Target, an ANR family transcriptional regulator: MAFENHDSPLYFRVAREAAQIEREGDYRRAAKVWVKACRLSRNTKNQAWSENRSDFCIAQIAREKFKEGVSHALTT

Starting binder, an antibody Fv with heavy and light chains: VH: EVQLVQSGAEVKKPGSSVKVSCKASGYDIEVDRTHWVRQAPGQGLEWIGEILPIIDTEKYNQKFKDRATLTVDKSTSTAYMELSSLRSEDTAVYYCARVSVLTPDHEDWVWGQGTLVTVSS VL: DIQMTQSPSSVSASVGDRVTITCKASQSVYDKLAWYQQKPGKSPKLLIYKTGNLASGVPSRFSDSGSGTDFTLTISSLQPEDFATYFCQQTLNHPWTFGGGTKVEIK

Co-folded model of the target and the binder:
Amino acid sequence: MAFENHDSPLYFRVAREAAQIEREGDYRRAAKVWVKACRLSRNTKNQAWSENRSDFCIAQIAREKFKEGVSHALTT
Amino acid sequence: EVQLVQSGAEVKKPGSSVKVSCKASGYDIEVDRTHWVRQAPGQGLEWIGEILPIIDTEKYNQKFKDRATLTVDKSTSTAYMELSSLRSEDTAVYYCARVSVLTPDHEDWVWGQGTLVTVSS
Amino acid sequence: DIQMTQSPSSVSASVGDRVTITCKASQSVYDKLAWYQQKPGKSPKLLIYKTGNLASGVPSRFSDSGSGTDFTLTISSLQPEDFATYFCQQTLNHPWTFGGGTKVEIK
Repeated sequence: MAFENHDSPLYFRVAREAAQIEREGDYRRAAKVWVKACRLSRNTKNQAWSENRSDFCIAQIAREKFKEGVSHALTT
Repeated sequence: EVQLVQSGAEVKKPGSSVKVSCKASGYDIEVDRTHWVRQAPGQGLEWIGEILPIIDTEKYNQKFKDRATLTVDKSTSTAYMELSSLRSEDTAVYYCARVSVLTPDHEDWVWGQGTLVTVSS
Repeated sequence: DIQMTQSPSSVSASVGDRVTITCKASQSVYDKLAWYQQKPGKSPKLLIYKTGNLASGVPSRFSDSGSGTDFTLTISSLQPEDFATYFCQQTLNHPWTFGGGTKVEIK
């Protein structure tokens, strides 16, 4: 991983798990695992990184809900 | 239009609890964070916590962890903040605020109008 | 917790003056700092986020600078509507913490 190297080994394991779930497109589950990683981190930069990845996953869910709403109401 | 409308002012006695409501409109309360912040008279802002319903996550400022409870009723699009064991120093204006998950740079930050909670004997 | 120390606590100024407010973090927050304006009886209004990003509808006379621990907000030419209290906030990590505020008053 290309972010801060100074953190707990468990943080990196959980962050790798979150990243894999995210690559699989399971964004709700990935967001939860990223929050778990954030809690395990001892490094503020890695905490912020993990929170931002969780937000990215939730944003993907929100964009799909928005697309469904637009398709129902408007055709664009 | 995104709006947050809070419940009215309250006067409480020490030792009691208060539950402030925050009715959201114009967005999906499930996917965005709702923050709670308070401001004592003449003082700065103090973050109480946040709730993100879609992943069932609440975070609290450690100062309030044992006394504050954040909830969301998705069916009424309303967030709640309950603060127990009230003391006179809890007298403050309490704000809810929404931050859009779609704009992580905090560009869609929207505040409620505030709710004055006065704690006195 | 990251403490935010803001100075001065108040400034007396005239319309047209340049006003500078400072904010110091107890540890590096990189560029994760926001500035708010608050008028009496009103909710806070975001002026600047993530250092250097002016919020929508905010006049260009507002600017900021800094990174790490030392930050400034500048109002280049004070207008009558700018008399208010200003707060900084770090947005790096929880708990989110705010400066104590700077009241800008009519001289």

The site is a helical surface of the target with a nonpolar patch around I58. Heavy L52, I54 and I55 of CDR-H2 and heavy V101 of CDR-H3 converge on that isoleucine, while heavy V31 rests on target A62 and heavy L102 on target A59 and R63. Salt bridges join heavy D28 and E30 to target K65, heavy R33 to target D55, and heavy K59 to target E51.

All structures, and all verdicts on whether binding rises, falls or holds, are computed rather than measured. Numbering is sequential along each chain. Each mutant is made from and compared with the parent sequence, meaning the best design up to that point.

Problem: Is the heavy V101T + L102M mutant predicted to be a stronger binder?

Solution: No, it is predicted to be weaker, and the parent sequence stays. Both positions lose target A59 and meet A62 instead, and heavy M102 also gives up target R63. Heavy I54 comes away from target I58. A polar threonine and a flexible methionine may cover this nonpolar patch less well.

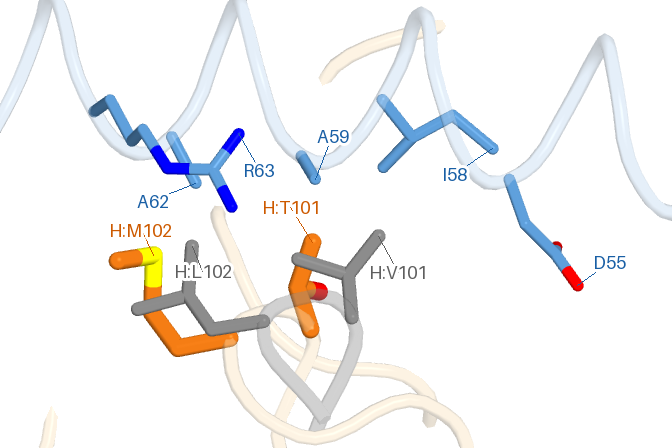
Heavy V101T + L102M, with old side chains gray and new ones orange, beside target I58, A59, A62 and R63 in blue. These views use one predicted model apiece and draw its polar contacts as dashes; some don't hold up in repeat predictions, and the text doesn't count them.

Problem: How does predicted binding shift, if at all, with heavy V101Y + L102Y?

Solution: It shifts downward in the model. The parent's valine and leucine lie against target I58, A59 and R63, but the mutant cannot be placed reliably. Two aromatic rings may be too bulky here, though there are no dependable contacts to confirm it.

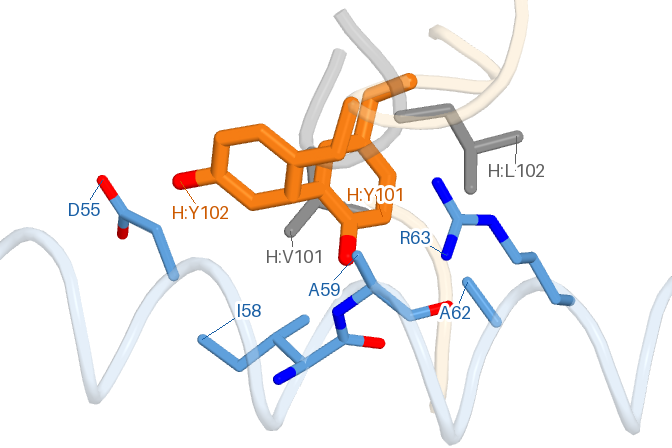
Heavy V101Y + L102Y near target I58, A59, A62 and R63.

Problem: What does heavy V101P + light H94K do to predicted affinity?

Solution: It raises predicted affinity, and this mutant becomes the parent sequence. Light H94 has no stable partner, whereas the longer, positive lysine forms a salt bridge with target E51. Heavy P101 keeps target I58, releases A59 and may stiffen its loop. The interface also spreads: light L92 meets target A48, light N93 hydrogen-bonds to the backbone of target T44, and the heavy E58 backbone bonds to target R39. Either mutation, or both, could be responsible.

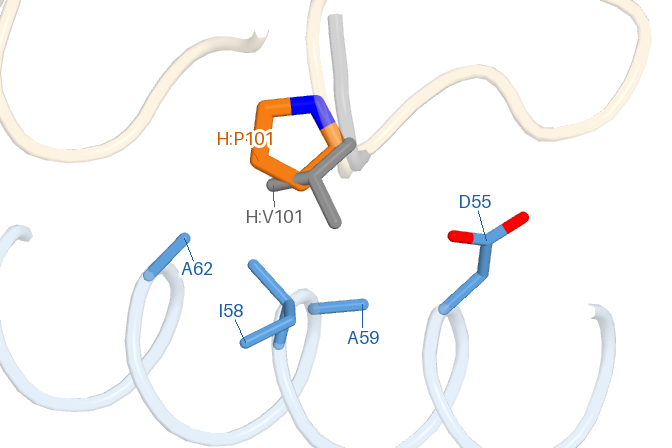
Heavy V101P with target D55, I58, A59 and A62.

Problem: Would heavy E58L + light K94R be expected to give a better binder?

Solution: No, an equivalent one is predicted, so neither mutation is kept. Arginine preserves the positive charge and the bridge to target E51. Heavy L58 loses the backbone bond to target R39, and the light chain loses its contact with target A48 and its bond to T44. New salt bridges, from heavy E30 to target R28 and heavy D56 to target K32, may compensate.

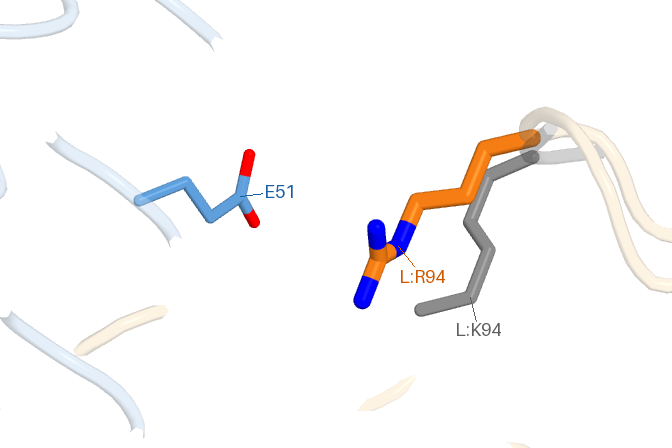
Light K94R beside target E51, with the old binder laid onto the new pose.

Problem: Does heavy D28A + I55Y make a stronger binder in the model?

Solution: No, the prediction is far weaker. Alanine removes the charge that pairs with target K65, and tyrosine puts a large ring where isoleucine fits against target A31, K32 and I58. No trustworthy pose emerges, so lost attraction and crowding are only possible explanations.

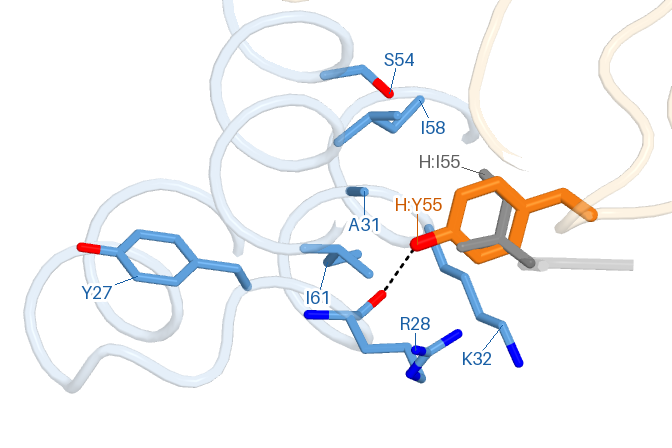
Heavy I55Y among target R28, A31, K32 and I58.

Problem: Which way, if either, does computed binding move with heavy I55G + light N93M?

Solution: Computed binding moves sharply downward. Glycine has no side chain to cover target A31, K32 and I58, although its backbone bonds to target R39. Methionine lacks the amide through which light N93 bonds to target T44. The binder shifts position, and heavy V31 leaves target A62 and K65, suggesting that at least one of the replaced residues helps seat the whole interface.

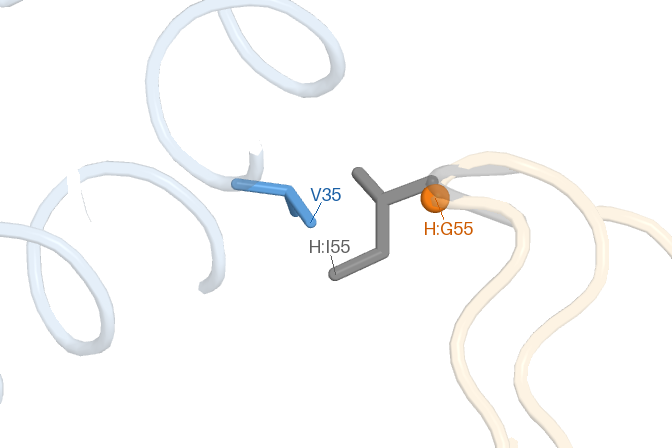
Heavy I55G near target V35, with the old binder superimposed on the new pose.

Problem: What effect does heavy R33Y + light L92Y have on modelled affinity?

Solution: Modelled affinity rises, and both mutations join the parent sequence. Heavy Y33 trades the salt bridge with target D55 for a hydrogen bond and also leans on target I58, as befits a ring with a polar tip. Light Y92 stays on target A48. Hydrogen bonds appear from light Q27 to target T44 and light N93 to target Q47, and heavy K59 meets target V35. These gains plausibly outweigh the lost bridge between heavy D28 and target K65.

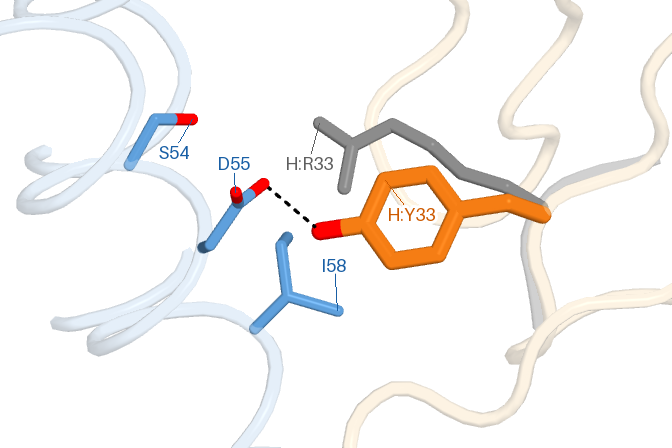
Heavy R33Y with target S54, D55 and I58.

Problem: Would ordering heavy L52I + light K94H be expected to yield a better binder?

Solution: No, the predicted binding is about equal, and the parent sequence stands. Heavy I52 covers target I58 as leucine does. Light H94 still touches target E51 but forms no salt bridge, which suggests that the bridge is dispensable in this background.

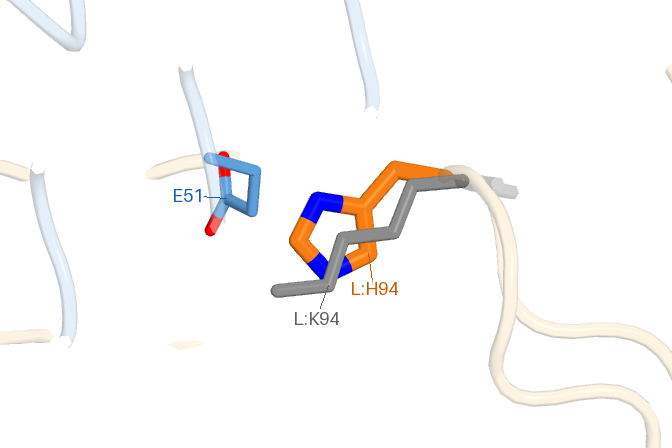
Light K94H beside target E51.

Problem: Is heavy I54Q + I55F predicted to bind more strongly?

Solution: No, it is predicted to bind much more weakly. Polar glutamine only grazes target R28 and I61, where isoleucine sits closely and makes a backbone bond to R28. Heavy F55 keeps its neighbors and adds target I61, yet heavy V31 and E58 lose their contacts. The larger ring may displace the surrounding loops.

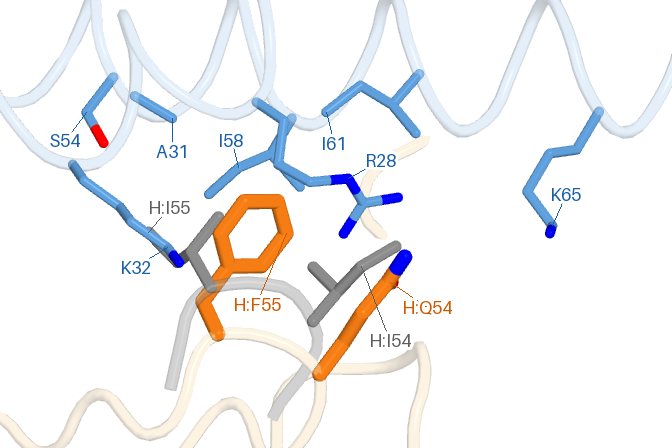
Heavy I54Q + I55F among target R28, A31, K32, I58 and I61.

Problem: How, if at all, does heavy E50H + K59H shift predicted binding?

Solution: The predicted shift is downward. Replacing heavy E50 removes a negative charge near the equally negative target E51, which should help. However, heavy H59 loses lysine's bridge to that glutamate and its contact with target V35, apparently the greater effect.

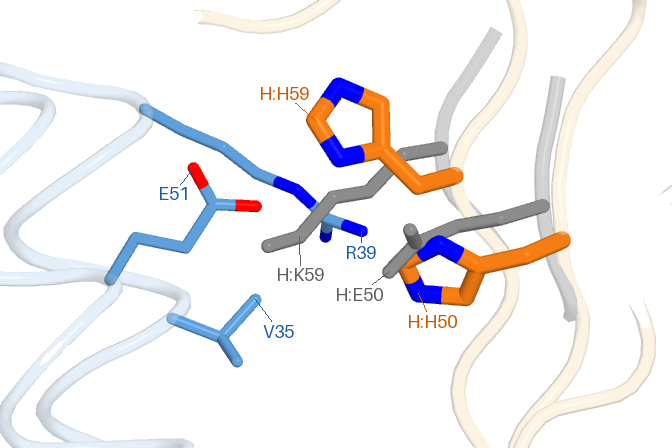
Heavy E50H + K59H near target V35, R39 and E51.

Problem: What does heavy I55L + light Y92F do to computed affinity?

Solution: It lowers computed affinity. Leucine keeps isoleucine's partners and adds a backbone bond to target K32, while light F92 touches target T44 as well as A48. The losses lie elsewhere: heavy Y33 leaves target I58, heavy K59 leaves target V35, and light Q27 no longer bonds to target T44. Small changes of shape may thus unsettle other positions.

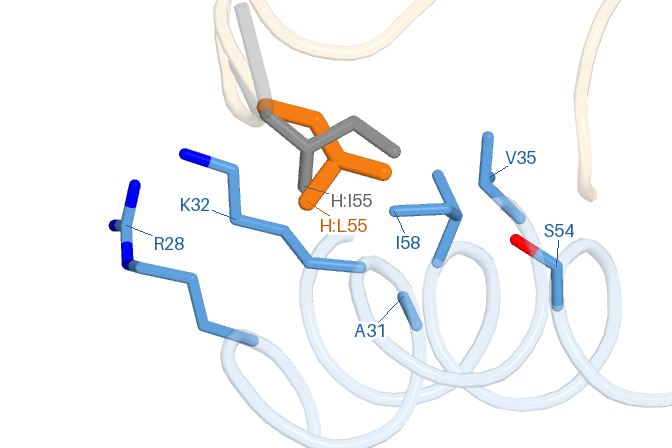
Heavy I55L among target R28, A31, K32 and I58.

Problem: Would heavy I54V + T57N give a better binder, as modelled?

Solution: No, a worse one is predicted. The shorter valine keeps the backbone bond to target R28 but no longer nestles against that residue, touching target I58 and I61. Heavy N57 stays on target V35 and gains a hydrogen bond to R39, while heavy K59 loses target V35. The lost packing may count for more than the added bond.

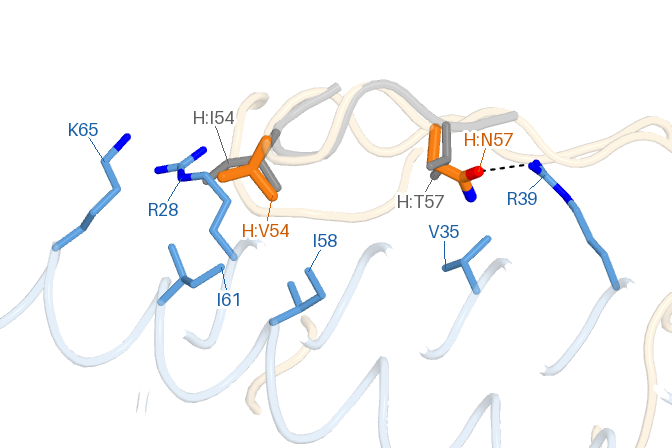
Heavy I54V + T57N with target R28, V35, R39, I58 and I61.

Problem: Is the heavy Y33G + light Y92R mutant expected to be a stronger binder?

Solution: No, it is predicted to bind about as well, and is not adopted. Light R92 maintains contact with target A48. Glycine gives up target D55 and I58, and heavy L52 and I54 lose some packing too. The contacts do not explain why this costs so little.

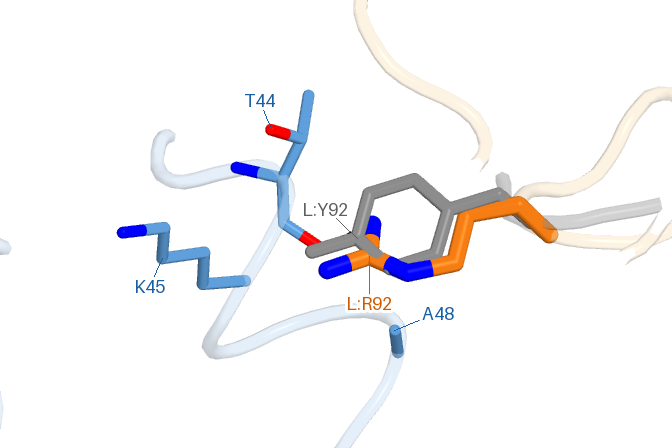
Light Y92R beside target T44, K45 and A48.

Problem: Does modelled binding shift with heavy Y33F + L102Y, and if so, how?

Solution: Modelled binding falls steeply. Without the hydroxyl, heavy F33 cannot hydrogen-bond to target D55, and it hardly reaches target I58. Heavy Y102 gains bonds to the backbone of target A62 and R63 and touches F66. Since glycine at heavy 33 can be tolerated, the bulk at heavy 102 is a suspect despite its added contacts.

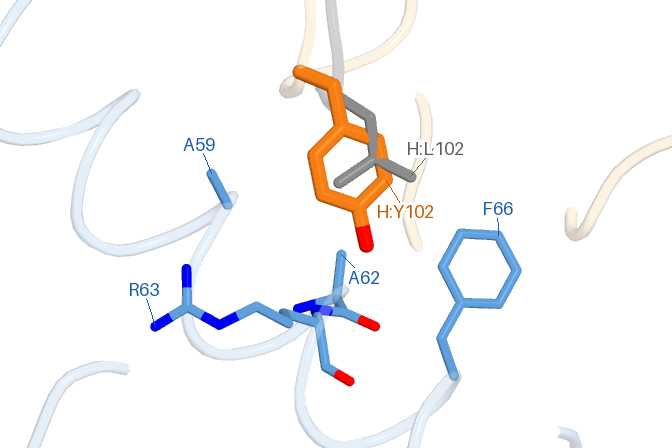
Heavy L102Y with target A59, A62, R63 and F66.

Problem: What happens to predicted affinity with heavy D28Y + P101W?

Solution: Predicted affinity drops greatly. In the parent sequence, heavy D28 only brushes target K65, while heavy P101 sits directly on target I58. Tryptophan may be too large for that space, but the mutant's pose is too uncertain to tell.

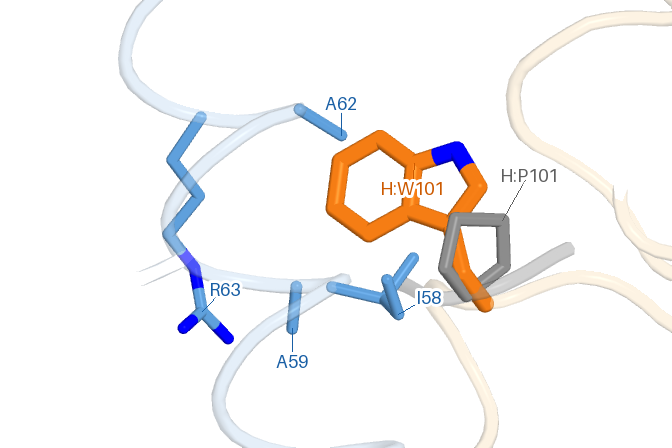
Heavy P101W near target I58, A59, A62 and R63.

Problem: Would choosing heavy I54L + E58Y be expected to give a better binder?

Solution: No, the model predicts a poorer one. Both backbone bonds, to target R28 and R39, survive, and leucine adds target I58. However, heavy V31 loses target A62 and heavy K59 loses target V35. Leucine's different branching may alter how the loop sits, though the tyrosine could contribute.

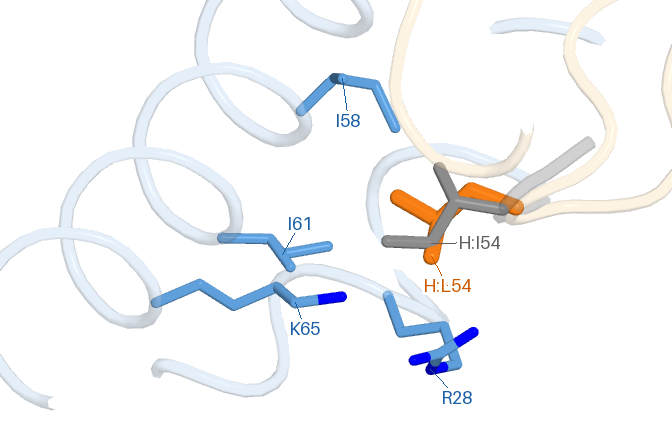
Heavy I54L among target R28, I58, I61 and K65.

Problem: Is heavy T57N + light Y92F computed to be a stronger binder?

Solution: No, its computed binding is about the same, and the parent sequence stays. Asparagine keeps target V35 and adds a bond to R39, phenylalanine keeps target A48 and adds T44, and heavy K59 loses target V35. Tolerance of this pair suggests that heavy I55L and I54V account for the earlier declines involving these mutations.

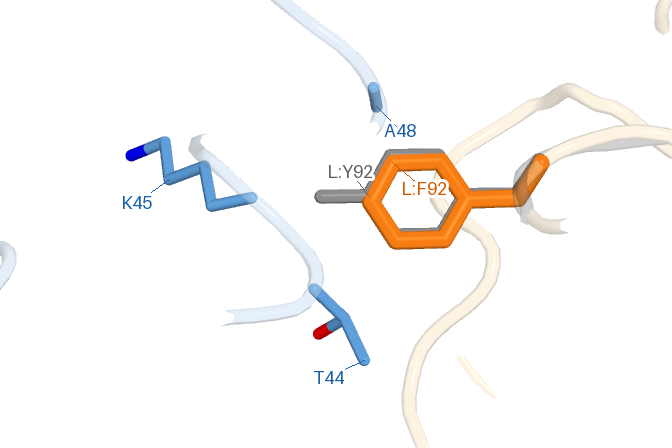
Light Y92F beside target T44, K45 and A48.

Problem: How does predicted binding respond, if at all, to heavy D28G + E58R?

Solution: Predicted binding holds steady, and neither mutation is kept. Glycine removes only a glancing contact with target K65. Heavy 58 bonds to target R39 through its backbone both before and after, which may be why reversing its charge matters little.

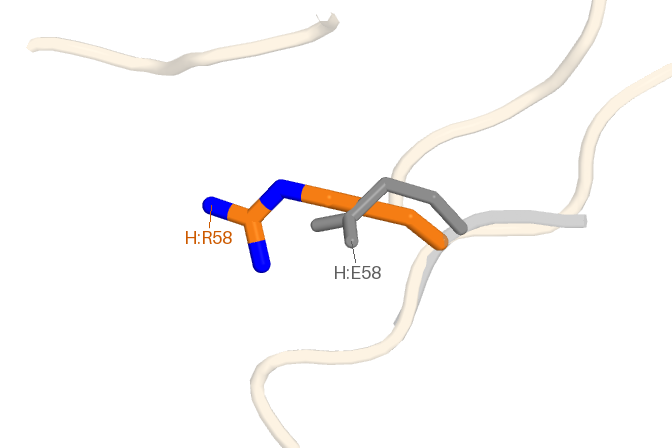
Heavy E58R, with no target residue close enough to be drawn.

The best design overall carries heavy R33Y + V101P and light L92Y + H94K. It is predicted to bind far better than the start, with a confidently modelled interface.

Final sequence: VH: EVQLVQSGAEVKKPGSSVKVSCKASGYDIEVDYTHWVRQAPGQGLEWIGEILPIIDTEKYNQKFKDRATLTVDKSTSTAYMELSSLRSEDTAVYYCARVSPLTPDHEDWVWGQGTLVTVSS VL: DIQMTQSPSSVSASVGDRVTITCKASQSVYDKLAWYQQKPGKSPKLLIYKTGNLASGVPSRFSDSGSGTDFTLTISSLQPEDFATYFCQQTYNKPWTFGGGTKVEIK

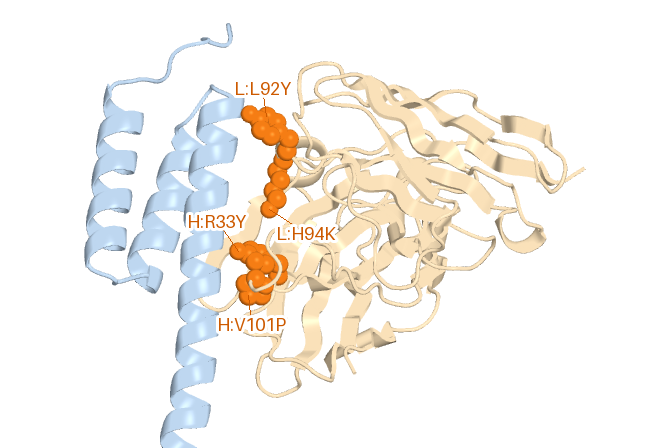
The final complex, with the target pale blue, the binder pale orange and the side chains that differ from the start as orange spheres.

For this target, the predictions favor compact nonpolar side chains around its I58 patch: isoleucine at heavy 54 and 55, leucine or isoleucine at heavy 52, proline at heavy 101 and leucine at heavy 102. Every mutant that alters heavy 54 or 55 fares worse, even with a conservative replacement. Around this core, they favor lysine at heavy 59 facing target E51, and asparagine at light 93 for hydrogen bonds to target T44 and Q47.

Tyrosines at heavy 33 and light 92 and lysine at light 94 belong to the improving pairs, but each can be replaced in some combination without a clear loss. Heavy 28, 57 and 58 also allow some variation. The predictions argue against aromatic rings at heavy 55, 101 and 102, glycine at heavy 55 and glutamine at heavy 54. Because every mutant changes two residues, each of these single-position preferences remains an inference.